User: The target is Activator of Hsp90 ATPase homologue 1/2-like C-terminal domain-containing protein, from Pseudomonadota: MGSFRLEIPRSYDASPERVFRAWTDPASMKAWLAEGGDVVADPRPDGLFYLGMLYSGQVRPHYGRYLRVESPRLLEFTWVSEHTHGKESVVTLEFTPRGKQTELRLTHEGLPDERMAMAHTEGWTFFLDTLVARLGGMN

The starting binder is this nanobody: QLQLVESGGGLVQAGGSMRLSCAASGSIMKYLMGWHRQAPGKQRELVAAIFHVSWAYDDSVKGRFTISRDNTKNTVYLQMNSLKVEDTAVYYCARRKAWFSDDWYWGQGTQVTVSS

Where do they meet?

Reply: The site has a strand part and a helical part. Binder W55, Y57 and D59 pair their backbones with target E7, R5 and S3, along a strand and the loop before it. Binder L32, L46, F51 and several CDR3 residues rest against the target's helical stretch from E114 to F126. Numbering is sequential along each chain, with no antibody scheme. All structures and binding outcomes here are computed predictions, not measurements.

User: Take the first candidate. W104V would impair recognition of the target. True?

Reply: True, recognition is predicted to suffer. Binder W104, in CDR3, lies against target M118, and with valine no reliable bound arrangement emerges. That alone does not show whether tryptophan is needed or valine is unsuitable. The starting design remains the current lead.

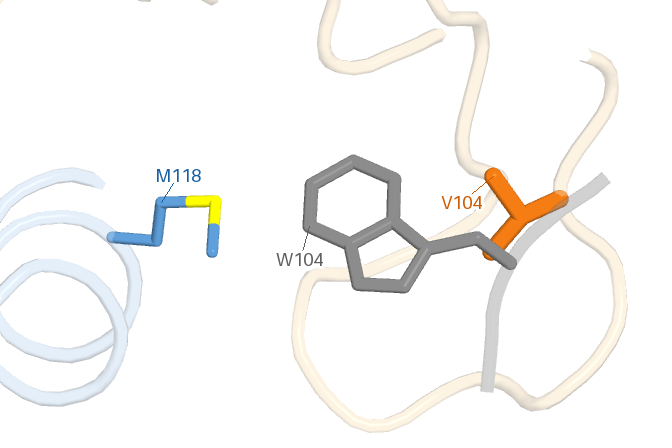
W104V beside target M118, with the old side chain gray, the new one orange and target residues blue. In every panel, a dashed line is a polar contact in that particular model; only those that persist from model to model count as bonds in the text.

User: Does binding survive D102I intact?

Reply: No, predicted binding weakens, so the swap is dropped. Binder D102, in CDR3, forms a salt bridge with target R115. Isoleucine has no charge to pair with arginine, which may be why this candidate's placement is uncertain.

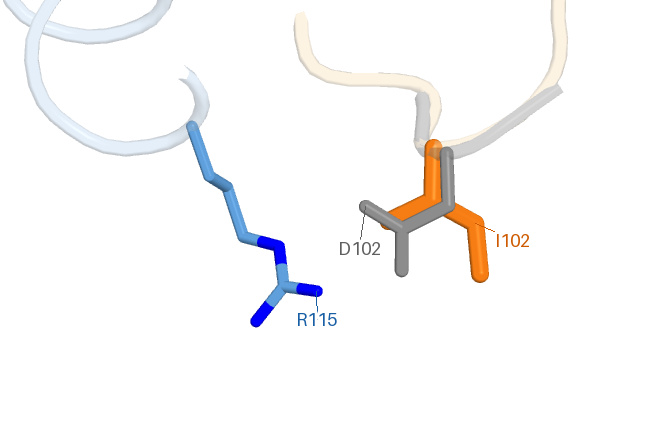
D102I beside target R115.

User: Pick the word for the H52D candidate's binding: stronger or weaker?

Reply: Stronger, as modelled, and it becomes the current lead. Binder H52, in CDR2, touches target T125, whereas aspartate forms a salt bridge with target R10. It also sits near the negative target D129, but the attraction seems to outweigh that repulsion.

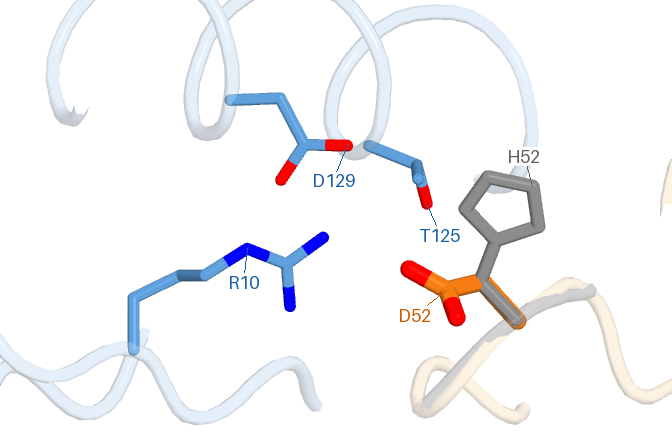
H52D with target R10, T125 and D129.

User: After R96Y, how well does this binder bind?

Reply: Far less well, by prediction, so R96 stays. This CDR3 arginine leans on target M118 and makes a salt bridge with target E122. Tyrosine replaces a flexible, positive side chain with a stiff, neutral ring, a plausible reason why no convincing complex results.

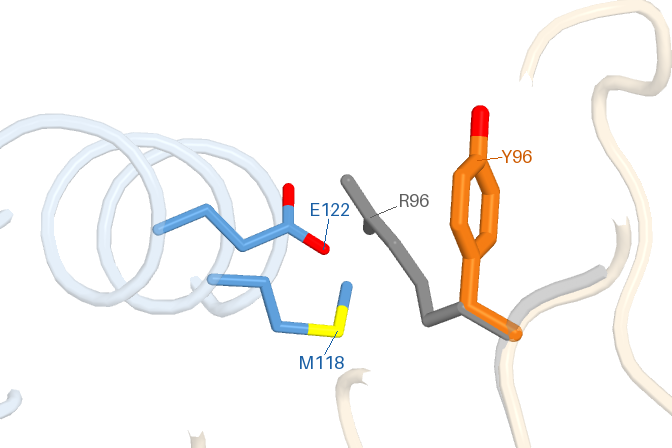
R96Y laid onto the earlier design's pose, with target M118 and E122.

User: Can the W55H candidate out-bind the current lead?

Reply: No, it is predicted to fall far short and is set aside. Binder W55, in CDR2, shares a backbone hydrogen bond with target E7 and also rests against it. With histidine, the binder has no dependable placement. Histidine has the same backbone groups, so these contacts do not explain so large a loss.

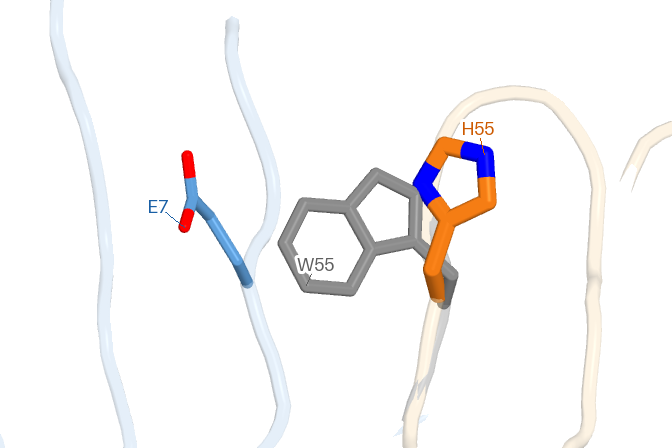
W55H laid onto the earlier design's pose, with target E7.

User: W55K would impair recognition. True?

Reply: Not true; predicted recognition stays about steady, and the current lead is unchanged. Lysine keeps the backbone bond to target E7 but gives up tryptophan's packing. This suggests that the large ring is dispensable here.

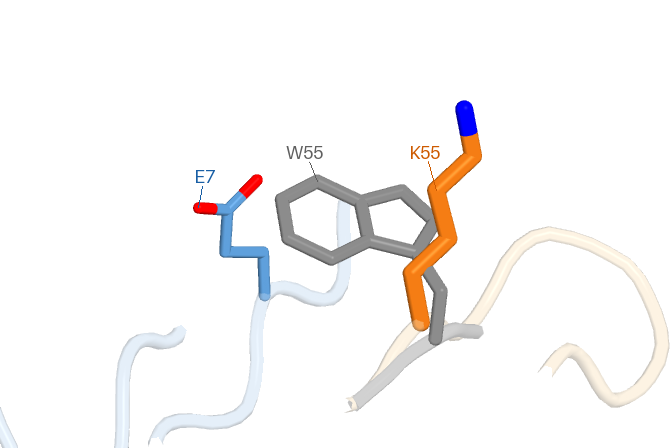
W55K beside target E7.

User: Does binding come through A98V intact?

Reply: No, it weakens sharply in the prediction, so A98 stays. This CDR3 alanine only grazes target E122, yet valine leaves the docking uncertain. The branched side chain may crowd the interface or reshape the loop, though so faint a contact cannot settle the cause.

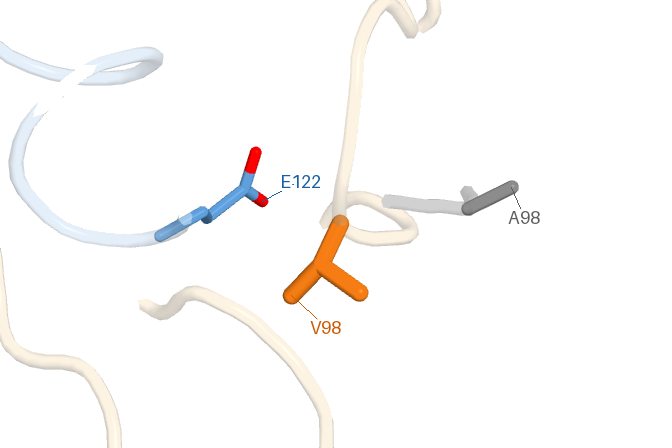
A98V laid onto the earlier design's pose, with target E122.

User: Is binding stronger or weaker with L32Y?

Reply: Much weaker, as computed, and the swap is dropped. Binder L32, in CDR1, nestles among target M118, T121 and E122. The tyrosine candidate finds no clear seat, perhaps because its longer ring and polar hydroxyl fit poorly where leucine meets the helix.

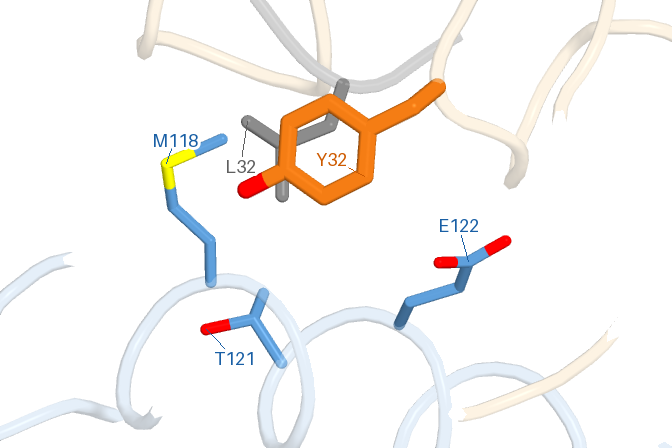
L32Y with target M118, T121 and E122.

User: How well does the binder do after W55V?

Reply: It is expected to bind less well, so the current lead holds. Valine preserves the backbone bond to target E7 but loses the packing there, and binder K62 no longer rests on target R5. Since lysine sheds the same E7 packing without apparent cost, the change at K62 may matter more.

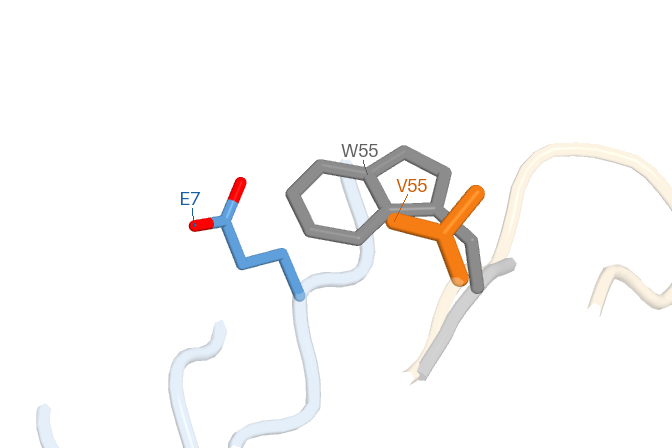
W55V beside target E7.

User: Can the F51E candidate out-bind the current lead?

Reply: No, its modelled binding falls short, and it is not kept. Binder F51, in CDR2, covers target T121, E122 and T125. Glutamate still reaches E122 and T125, but loses T121 and puts a negative charge beside E122. Repulsion probably contributes to the loss.

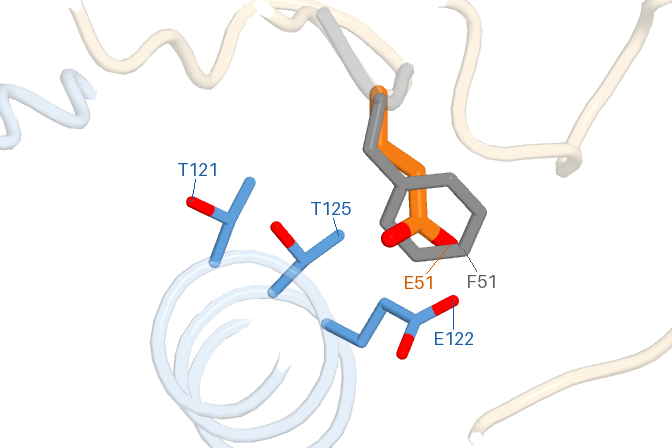
F51E with target T121, E122 and T125.

User: W104R would impair recognition. Is that true?

Reply: True, and the predicted damage is severe, so the swap is dropped. Binder W104 contacts target M118, while the arginine candidate cannot be placed with any certainty. A long, charged side chain may be a poor neighbour for that nonpolar methionine.

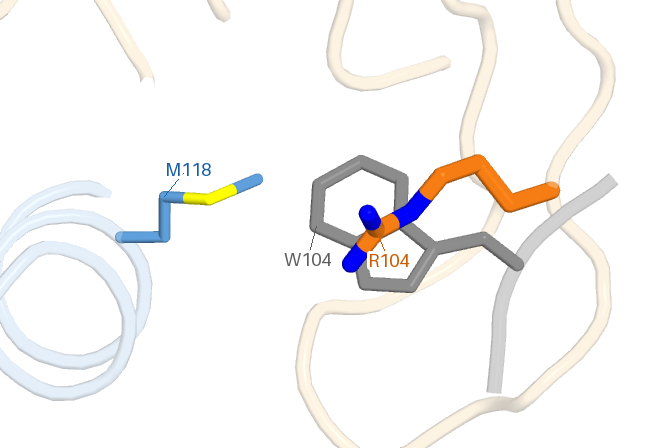
W104R beside target M118.

User: Does binding survive F51L intact?

Reply: Yes, and it is predicted to improve, so F51L joins H52D in the current lead. Leucine touches target T121, E122 and T125, as phenylalanine does. Elsewhere, binder D52 is no longer close to the like charge of target D129, and binder F100 loses contact with target A119. A smaller hydrophobic side chain may settle better against the helix, without the charge that glutamate brings.

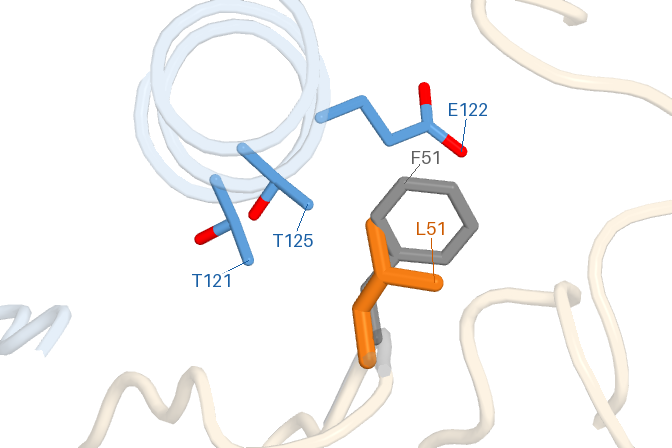
F51L with target T121, E122 and T125.

User: Which word fits binding with W55T: stronger or weaker?

Reply: Stronger, by prediction, and the swap is carried forward. Threonine retains the backbone bond to target E7 without tryptophan's packing. It resembles valine in shape but fares better, so its hydroxyl may suit this polar stretch of strand. The comparison is imperfect because F51L is now present too.

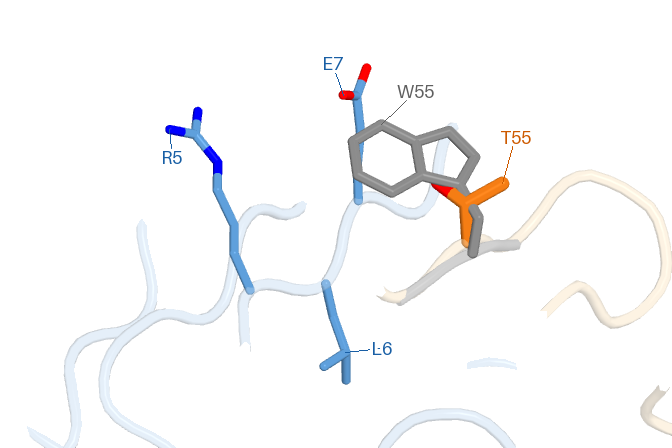
W55T with target R5, L6 and E7.

User: After W104A, how well does it bind?

Reply: Probably better than before, the prediction says, making this the current lead. Alanine gives up the contact with target M118 and makes no lasting one of its own, while binder K62 gains a salt bridge with target E7. A very small side chain might let the binder settle in a way valine and arginine do not, although those swaps are made in earlier leads. The local contacts alone do not explain the gain.

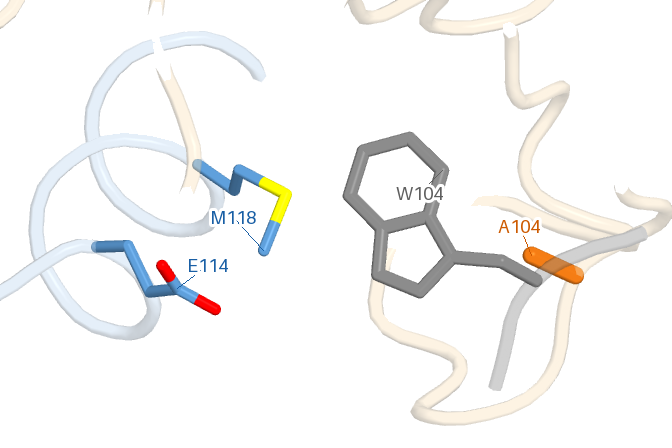
W104A with target E114 and M118.

User: Can the A56F candidate out-bind the current lead?

Reply: No, its computed binding falls far short, so A56 stays. This CDR2 alanine sits against target L6, between binder residues that pair with the target strand. Phenylalanine yields no trustworthy complex, probably because its ring needs more room than the pairing allows.

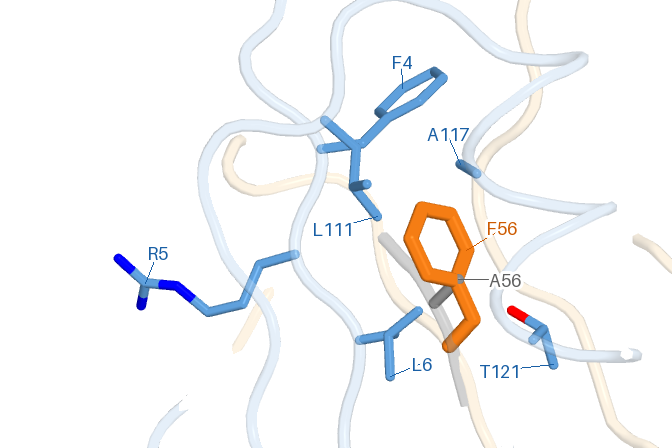
A56F with target F4, R5, L6, L111, A117 and T121.

User: D58I would impair recognition. True?

Reply: Not true; recognition is predicted to stay about level, and the current lead stands. Binder D58, in CDR2, touches target F4, and isoleucine touches both F4 and G2. Meanwhile, binder K62 loses its salt bridge with target E7 and lies near the positive target R5. The added packing and the poorer charge pairing may cancel out.

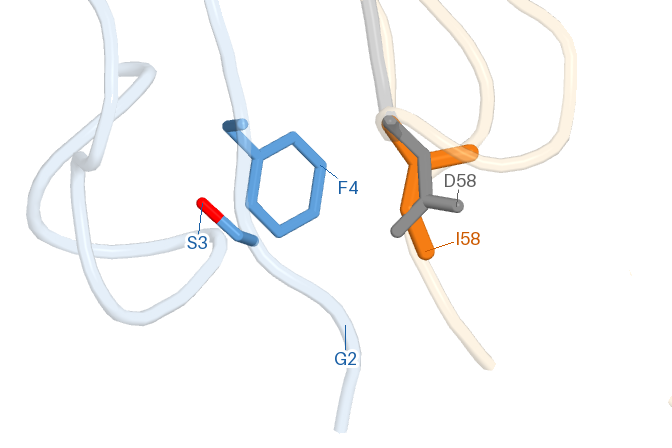
D58I with target G2, S3 and F4.

User: Does binding survive Y57D intact?

Reply: Yes, about intact as modelled, though the swap is not adopted. Either residue at this CDR2 position makes the backbone hydrogen bond to target R5, which suggests that the backbone matters more than the ring. Binder K62 again trades its bridge with target E7 for a place near the like charge of R5, with no clear net cost.

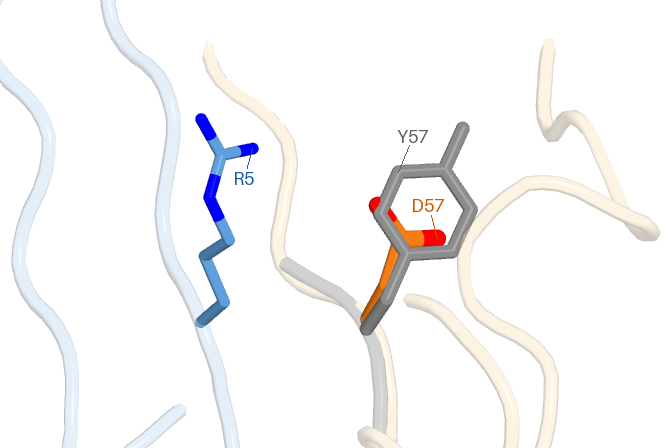
Y57D beside target R5.

User: Which design ranks highest overall?

Reply: The one carrying F51L/H52D/W55T/W104A, which is predicted to bind far better than the start and has a confidently modelled interface. Its sequence is: QLQLVESGGGLVQAGGSMRLSCAASGSIMKYLMGWHRQAPGKQRELVAAILDVSTAYDDSVKGRFTISRDNTKNTVYLQMNSLKVEDTAVYYCARRKAWFSDDAYWGQGTQVTVSS

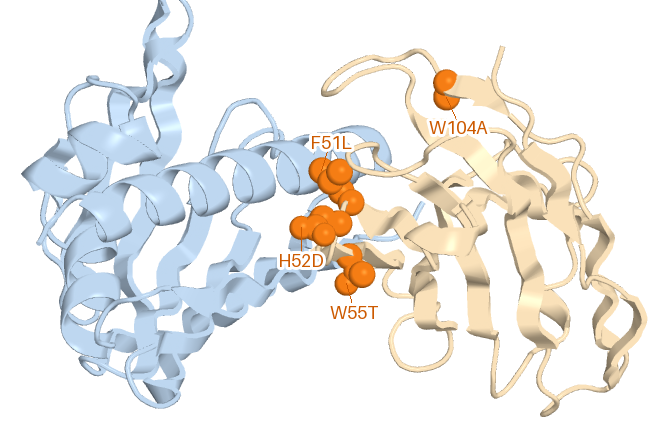
The whole final complex, with the target pale blue, the binder pale orange and the side chains of F51L/H52D/W55T/W104A as orange spheres.

User: What does this target want from a binder?

Reply: Along the strand and adjoining loop, the predictions favor backbone pairing from binder positions 55, 57 and 59 to target E7, R5 and S3, with a small alanine at 56 facing target L6. Threonine does best among the residues tried at 55, and in the final complex it makes a further hydrogen bond to the backbone of target E7. Binder positions 57 and 58 each tolerate a very different side chain.

Against the helix, they favor leucines at binder 32 and 51, alanines at 98 and 104, and complementary charges: binder R96 with target E122, and binder D102 with target R115. Aspartate is preferred to histidine at binder 52, although its bridge to target R10 is not evident in the final complex. Binder L46, W99 and F100 also contact the helix, but no swap tests them.

The predictions argue against extra bulk at binder 32, 56 and 98, a negative charge at 51, and removing the salt bridges at 96 and 102. They also disfavor histidine or valine at 55, and valine or arginine at 104.